Engineer: The target is CheW protein from Ruminococcus: MADVYELLDNGGQLLTFTAGGEYYGFYILDVADIIEMPAFTVIPTAPPYVLGLMNHRGKAVPVMDLRLRLGLPKGDYDDRSCVIVIEVNTMQCGLAVDRVSDVENITTDMIARSPVDTGLVKGFVIRDGRPRIAILDPESVART

The starting minibinder is: SLLEIFEKIEEILDKLVKAEGDEEYERNFEKLAKIMGVSDPEEFRKIRKEFRKFIDEIIRDRRR

Folding the sequences together gives this model.
């Protein structure tokens, strides 16, 4: 299993994307797929940030709205919105995001670690003249 | 958490996909509905229909 702390310690490739006008990223080794917005089958009584289940290549995969998961205002998705499928241990889950951007090569000199170890964001990519990128931990996003 | 809830559901979803005949499917769907906390008959009927469609789509994709 890929570990967000491996990226923080050593650098590597980060998939970048947006939610609610802010930039986020996952260590590329945690990303299984990027797909167009699918139809969802509702899971009754799931938390409000859960969009439902999707069929991904013959597997039922739960999908959440990243804006709502982060406590941001709800928004509409359009034809440029995507689901990022991430791996967490032996399971997959999807995250609906506003826009997927690029895979960026990140070195440790660009990384500022989060001062607390209990949040969904474990660090930030900081580069002169560019917006910061919040580095998300897939396990924290999916399990907390 | 989402994944903890989904882990419980996933086993039953697999049984729905693999069910041989309507009786086996319905028994497992009733278990799924209970885990999801569905007690209202109108809601149960609606969700049964939606999940049947979902499961049929999964079966179709697995044949490819």
């Amino acid at each position: 299993m890929a570990d967000v702390y491996e990226l923080l310690d050593n650098g590597g490739q980060l998939l970048t994307f947006t939610a609610g006008g802010e930039y986020y990223g996952f260590y590329i080794l945690d990303v299984a797929d990027i797909i167009e917005m699918p139809a969802f089958t509702v899971i009754p009584t799931a938390p409000p940030y859960v969009l439902g289940l999707m069929n991904h290549r013959g597997k039922a995969v739960p999908v959440m709205d990243l804006r709502l998961r982060l406590g941001l205002p709800k928004g509409d998705y359009d034809d440029r919105s995507c689901v990022i499928v991430i791996e967490v241990n032996t399971m997959q889950c999807g995250l609906a995001v506003d826009r997927v951007s690029d895979v960026e090569n990140i070195t440790t000199d660009m990384i500022a670690r989060s001062p607390v170890d209990t949040g969904l964001v474990k660090g930030f990519v900081i580069r002169d003249g560019r917006p910061r990128i919040a580095i998300l931990d897939p396990e924290s996003v999916a399990r907390t | 958490s989402l994944l903890e809830i989904f882990e419980k559901i996933e086993e039953i979803l697999d049984k729905l996909v693999k069910a041989e005949g309507d009786e086996e499917y319905e028994r497992n769907f009733e278990k799924l509905a209970k885990i999801m906390g569905v007690s209202d008959p109108e809601e149960f009927r609606k969700i049964r229909k939606e999940f049947r469609k979902f499961i049929d789509e999964i079966i179709r994709d697995r044949r490819r």

Analyst: All structures and outcomes here come from comparing computed models, not from measurements.

Engineer: Round one changes binder Phe6 to Ile, Ile47 to Trp and Phe54 to Thr. Both phenylalanines touch target Leu53 and Ala60, and Ile47 meets target Pro44. What happens?

Analyst: The combination is predicted to be strongly deleterious. No reliable pose emerges, and no single substitution can be blamed.

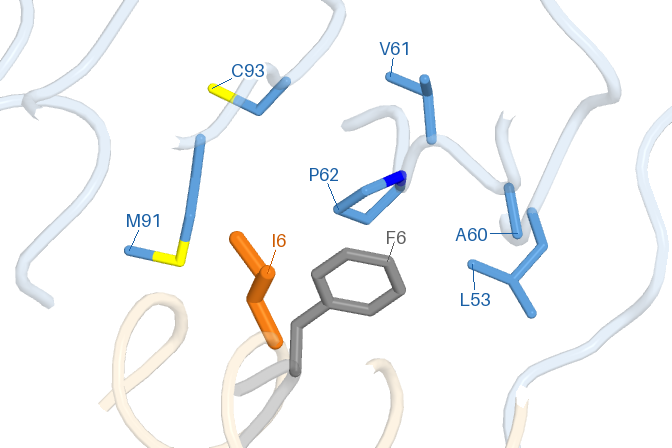
Phe6 to Ile near target Leu53, Pro62 and Met91, with the old side chain gray, the new orange and target residues blue. In every panel, a dashed line is a polar contact in that particular model; only those that persist from model to model count as bonds in the text.

Engineer: What about Phe6 to Ala alone? The ring contacts target Leu53, Ala60, Pro62 and Met91.

Analyst: That is a far poorer predicted binder. Alanine only grazes Met91, probably leaving this hydrophobic patch uncovered.

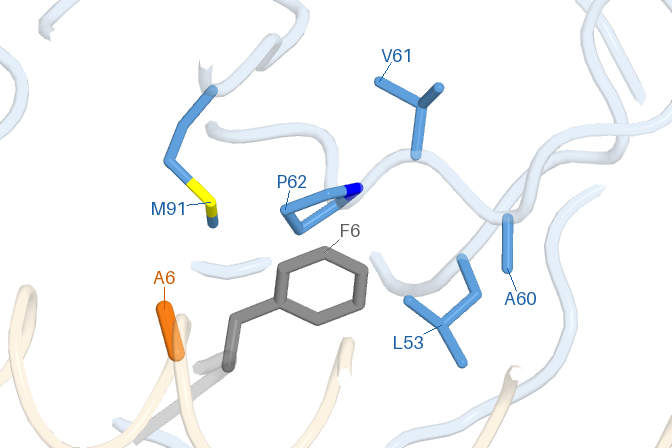
Phe6 to Ala beside target Leu53, Ala60, Pro62 and Met91.

Engineer: And Glu7 to Ala with Leu13 to Ser? Glu7 rests on target Met91, while Leu13 brushes target Leu53 and Ala60.

Analyst: Together they are predicted to destabilize the complex. Ala7 scarcely reaches Met91, Ser13 only skims Ala60, and binder Arg62 loses its packing against target Gly58. Either shortening could be responsible.

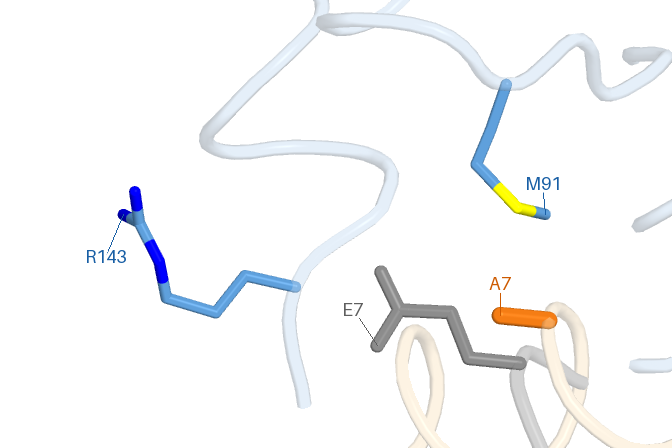
Glu7 to Ala near target Met91 and Arg143.

Engineer: Next come Leu3 to Ile, Val38 to Thr and Phe51 to Leu. On the target, Leu3 touches Ala142 and Arg143, Val38 touches Pro44, and Phe51 covers Thr41 and Leu53.

Analyst: The set is predicted to be neutral and is not kept. Ile3 shifts to target Met91, Thr38 retains Pro44, and Leu51 hardly reaches Thr41. New contacts from binder Leu2 and Phe6 may offset the losses.

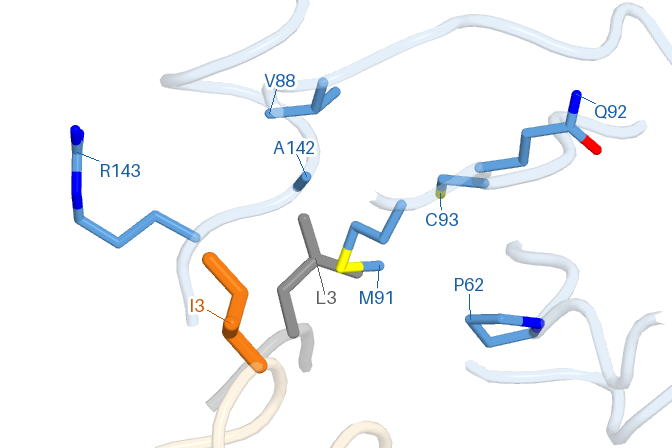
Leu3 to Ile near target Met91, Ala142 and Arg143.

Engineer: How about Ser1 to Val, Leu3 to Phe and Glu57 to Leu? Beside Leu3's site, Ser1 skims target Arg143 and Thr144, while Glu57 brushes target Asn55.

Analyst: This is a poorer predicted binder. Val1 gains a backbone hydrogen bond to Thr144 and Phe3 reaches target Val88, Met91 and Ala142, so the contacts don't explain the decline.

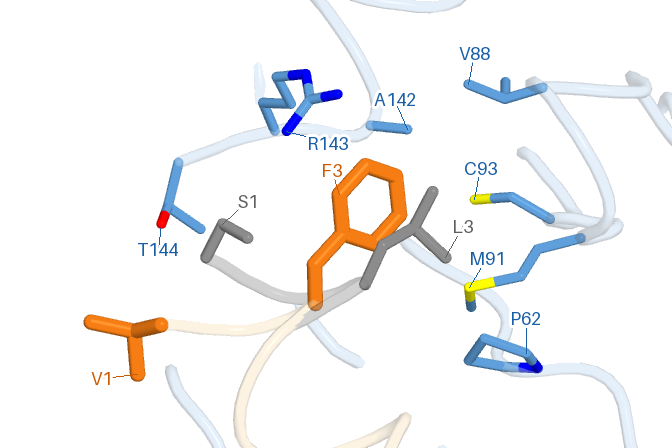
Leu3 to Phe and Ser1 to Val near target Val88, Met91 and Thr144.

Engineer: What of Leu2 to Ile, Leu13 to Lys and Asp61 to Ser? Leu2 contacts target Val50 and Pro62, Leu13 borders target Leu53, and Asp61 hydrogen-bonds to target Asn55.

Analyst: They are predicted to destabilize the complex severely, leaving its pose uncertain. Lysine beside a hydrophobic patch could be costly, but its effect isn't isolated.

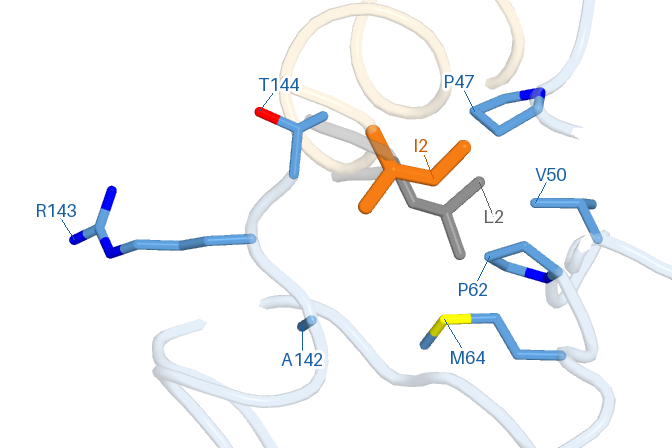
Leu2 to Ile near target Val50, Pro62 and Met64.

Engineer: Suppose only that partner of target Asn55 changes, Asp61 to Thr?

Analyst: The substitution is predicted to be beneficial and enters the working design. Threonine keeps the hydrogen bond and also nestles against target Arg57 and Gly58, plausibly because it offers both a hydroxyl and a methyl group.

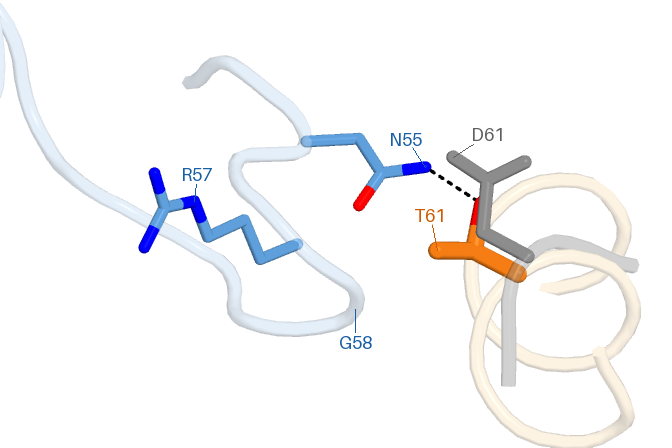
Asp61 to Thr beside target Asn55, Arg57 and Gly58.

Engineer: From there, what do Leu2 to Phe, Phe6 to Ala and Glu7 to Arg do? On the target, Leu2 now touches Tyr49, Phe6 touches Pro62 and Met91, and Glu7 touches Met91.

Analyst: They are predicted to be deleterious. Phe2 spreads over target Val50, Pro62, Val63, Met64 and Cys93, and Arg7 keeps Met91, but binder Ala6 and Leu3 lose it. Given round two, removing the Phe6 ring is the likely cost.

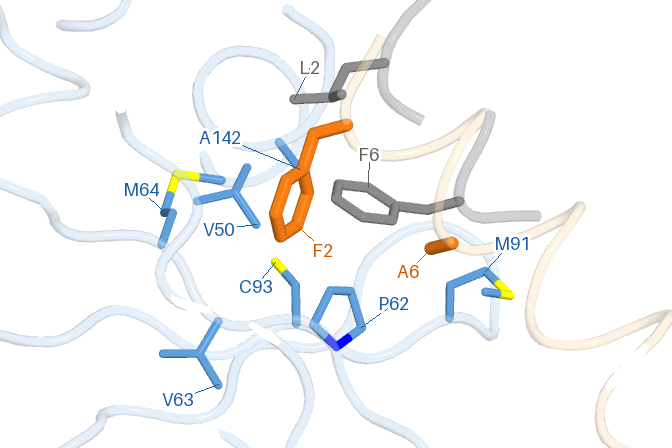
Leu2 to Phe and Phe6 to Ala near target Val50, Pro62 and Met91.

Engineer: And Leu3 to Trp, where leucine currently meets target Met91?

Analyst: It is predicted to be neutral, so leucine stays. Tryptophan adds target Val88, Ala142 and Arg143, yet the broader contact brings no evident gain.

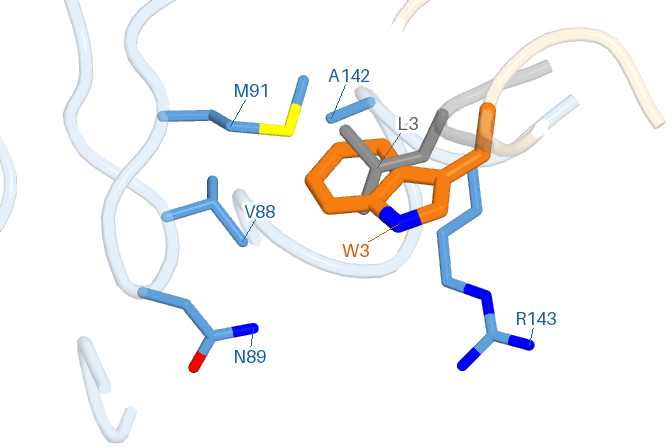
Leu3 to Trp among target Val88, Met91, Ala142 and Arg143.

Engineer: Round ten pairs Leu2 to Tyr with Phe54 to Trp. Leu2 touches target Tyr49, and Phe54 sits against target Thr41, Leu53, Met54, Asn55 and Ala60.

Analyst: A much poorer predicted binder results, with no dependable pose. Tryptophan may be too bulky for that site, though the tyrosine could also be responsible.

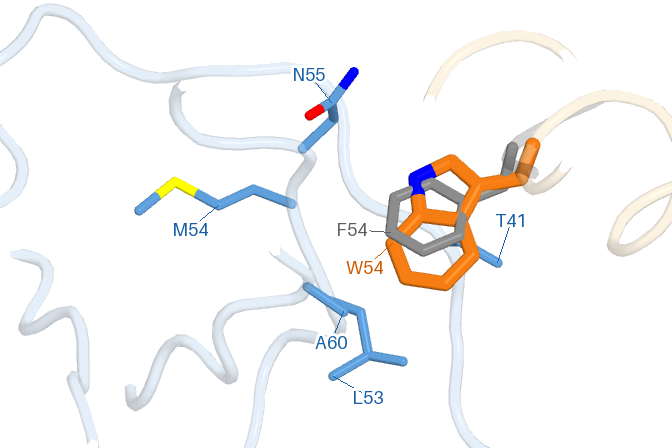
Phe54 to Trp near target Thr41, Leu53 and Asn55.

Engineer: What about Ser1 to Gln and Leu3 to Glu? Ser1 grazes target Arg143, and Leu3 leans on target Met91.

Analyst: The pair is predicted to destabilize the complex. Gln1 finds no lasting partner, and Glu3 trades Met91 for a salt bridge with Arg143, which may not repay the lost hydrophobic contact.

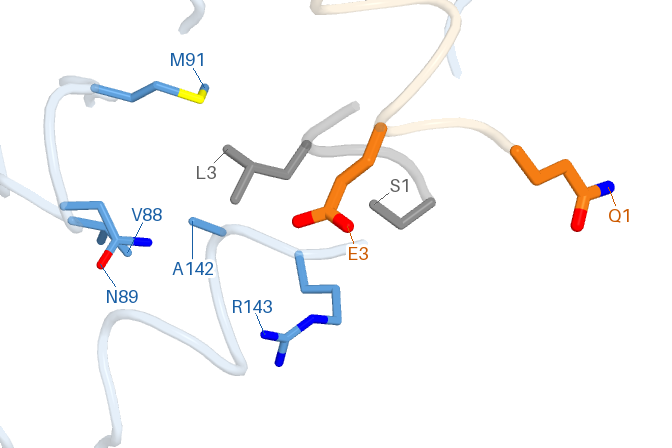
Leu3 to Glu and Ser1 to Gln near target Met91 and Arg143.

Engineer: Next are Leu3 to Trp, Phe51 to Tyr and Glu57 to Asp. Leu3 touches target Met91, Phe51 covers target Thr41 and Leu53, and Glu57's backbone hydrogen-bonds to target Asn55.

Analyst: These are predicted to stabilize the complex, and all join the working design. Trp3 spans target Val88, Met91, Cys93, Ala142 and Arg143. Tyr51 adds a hydrogen bond to target Val42's backbone, and Asp57 adds a side-chain bond to Asn55. Since Trp3 alone looks neutral, the polar additions may matter, separately or together with it.

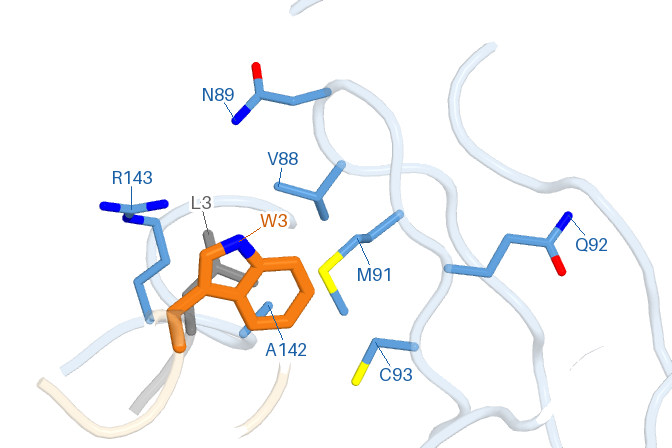
Leu3 to Trp among target Val88, Met91, Cys93 and Arg143.

Engineer: Does Glu7 to Lys, reversing the charge beside target Met91, matter?

Analyst: Predicted binding is essentially unchanged, and glutamate stays. Lysine also lies against Met91, suggesting that this contact depends more on side-chain length than on charge.

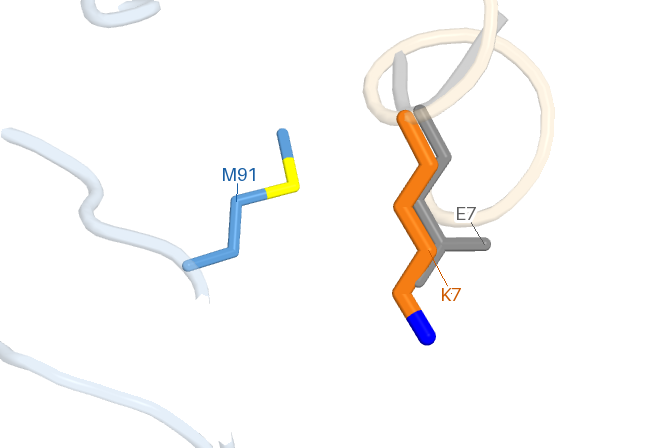
Glu7 to Lys beside target Met91.

Engineer: And Phe54 to Tyr, in the site around target Leu53, Met54 and Asn55?

Analyst: It is predicted to be neutral and is not adopted. The ring keeps its contacts and the hydroxyl bonds to Met54's backbone, perhaps just repaying the cost of shedding water. Binder Ile47 also loses target Pro44.

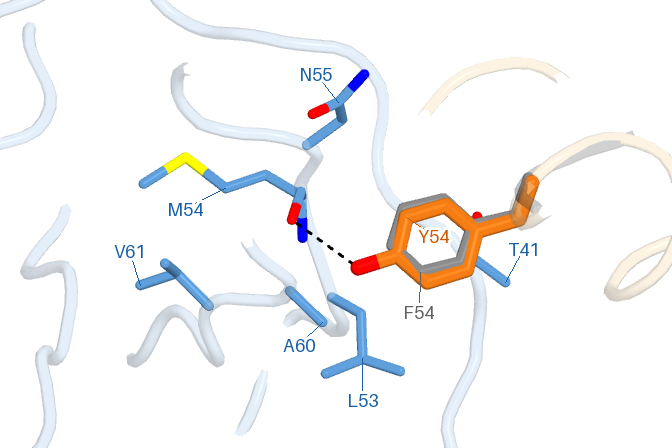
Phe54 to Tyr near target Leu53, Met54 and Asn55.

Engineer: What about Leu2 to Phe with Ile9 to Met? Leu2 contacts target Pro47 and Tyr49, while Ile9 skims target Ile43 and Leu53.

Analyst: This is a better predicted binder and becomes the working design. Phe2 lies among target Ile43, Ala46, Pro47, Val50, Pro62 and Met64, Met9 settles on Ile43, and binder Phe6 regains target Leu53 and Met91. Fuller hydrophobic coverage probably helps, though the credit can't be divided.

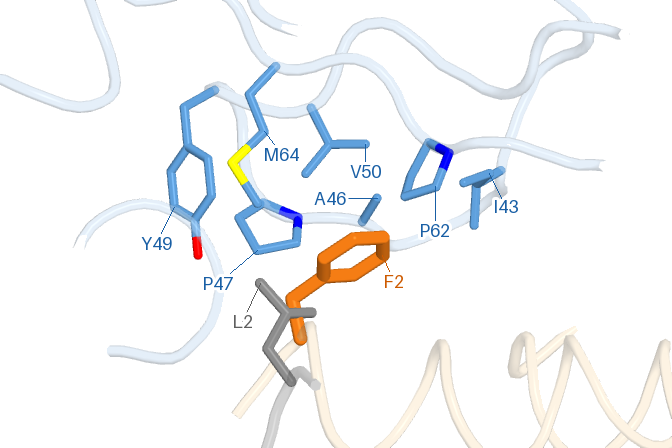
Leu2 to Phe among target Ile43, Val50, Pro62 and Met64.

Engineer: Then Phe2 to Arg, Glu7 to Asp and Arg62 to Ala? Phe2 fills that patch, Glu7 touches target Met91 and forms a salt bridge with target Arg143, and Arg62 hydrogen-bonds to target Gly58's backbone.

Analyst: The round is predicted to be deleterious. Arg2 leaves the patch for Met91, Asp7 and Ala62 retain only glancing contacts, and binder Trp3 loses target Val88, Met91 and Cys93. Charge probably suits the patch poorly, but the lost polar bonds may also count.

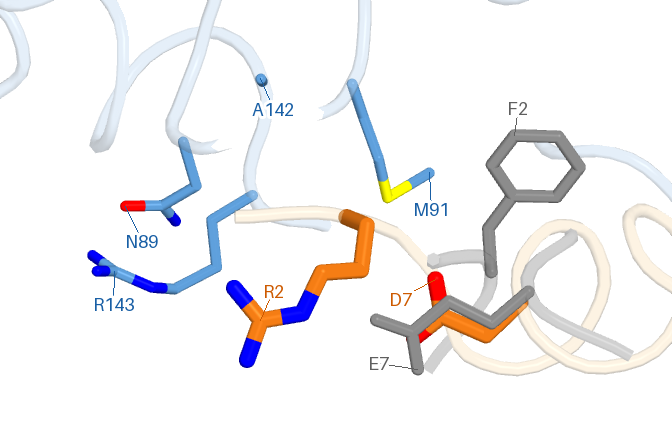
Phe2 to Arg and Glu7 to Asp near target Met91 and Arg143, with the old binder overlaid on the new pose.

Engineer: How does Ile58 to Val fare? Isoleucine touches target Asn55, Gly58 and Ala60.

Analyst: The predicted effect is neutral, and isoleucine remains. Valine loses only Ala60, so that contact seems dispensable.

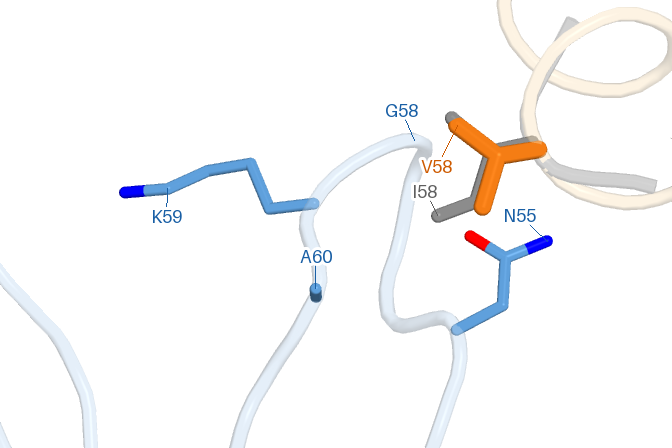
Ile58 to Val beside target Asn55, Gly58 and Ala60.

Engineer: And Phe6 to Leu with Met9 to Arg? Phe6 covers target Leu53, Pro62 and Met91, and Met9 touches target Ile43.

Analyst: They are predicted to destabilize the complex greatly. Leu6 misses Leu53, Arg9 hardly reaches Ile43, and binder Phe2 loses target Ile43, Pro62 and Met64. Less bulk and a new charge may together disrupt the hydrophobic cluster.

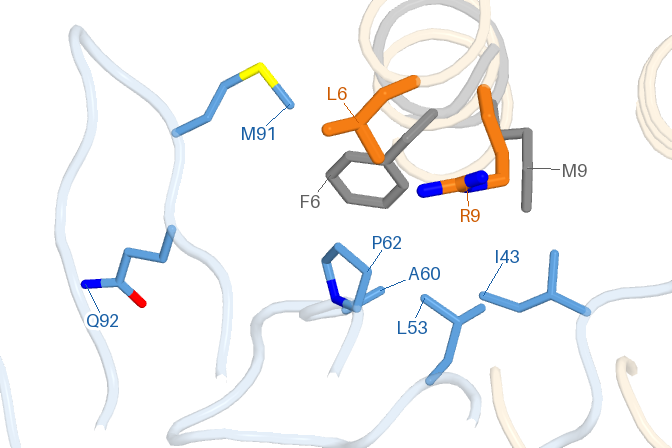
Phe6 to Leu and Met9 to Arg near target Ile43, Leu53 and Pro62.

Engineer: What about binder Glu43 to Asp? The glutamate just brushes target Pro44.

Analyst: It is predicted to be neutral and is not kept. Aspartate makes no persistent target contact, as fits a peripheral position.

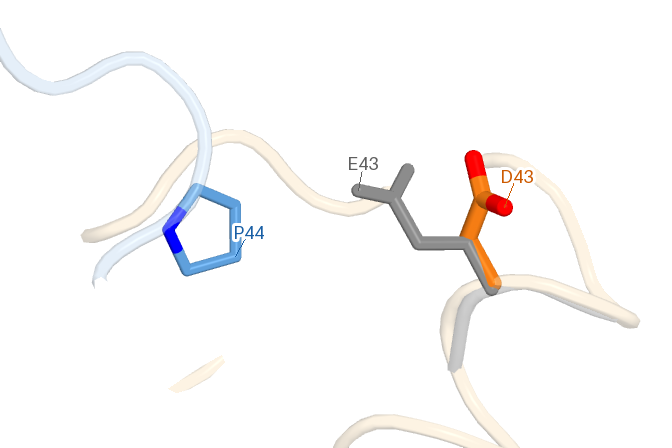
Glu43 to Asp near target Pro44.

Engineer: Which design is best overall?

Analyst: The one carrying Phe2, Trp3, Met9, Tyr51, Asp57 and Thr61, a far better predicted binder than the start, with a confidently modelled interface: SFWEIFEKMEEILDKLVKAEGDEEYERNFEKLAKIMGVSDPEEFRKIRKEYRKFIDDIIRTRRR

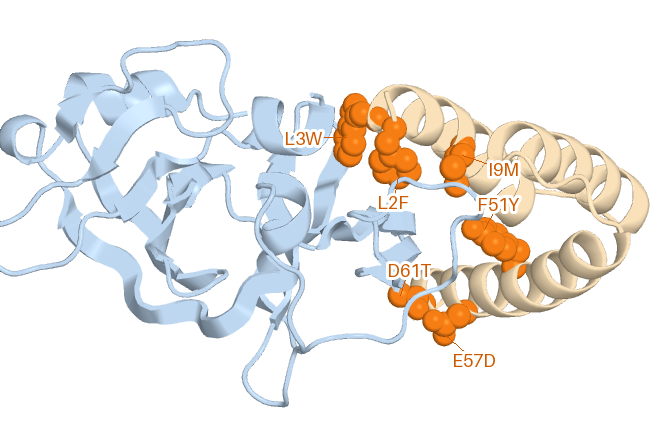
The final complex, target pale blue and binder pale orange, with side chains that differ from the start as orange spheres.

Engineer: So what does this target want from a binder?

Analyst: The predictions favor a bulky hydrophobic face on the binder's first helix. Phe6 has the clearest support, with Phe2, Trp3 and Met9 extending coverage around target Ile43, Pro62 and Met91. On the third helix, they favor Phe or Tyr at 54 over target Leu53, and hydrogen bonders nearby: Tyr51 for target Val42's backbone, and Asp57 and Thr61 for target Asn55.

They disfavor shrinking Phe6. Judging only from combined substitutions, they also argue against charges at binder positions 2, 3, 9 and 13, and against Thr or Trp at 54.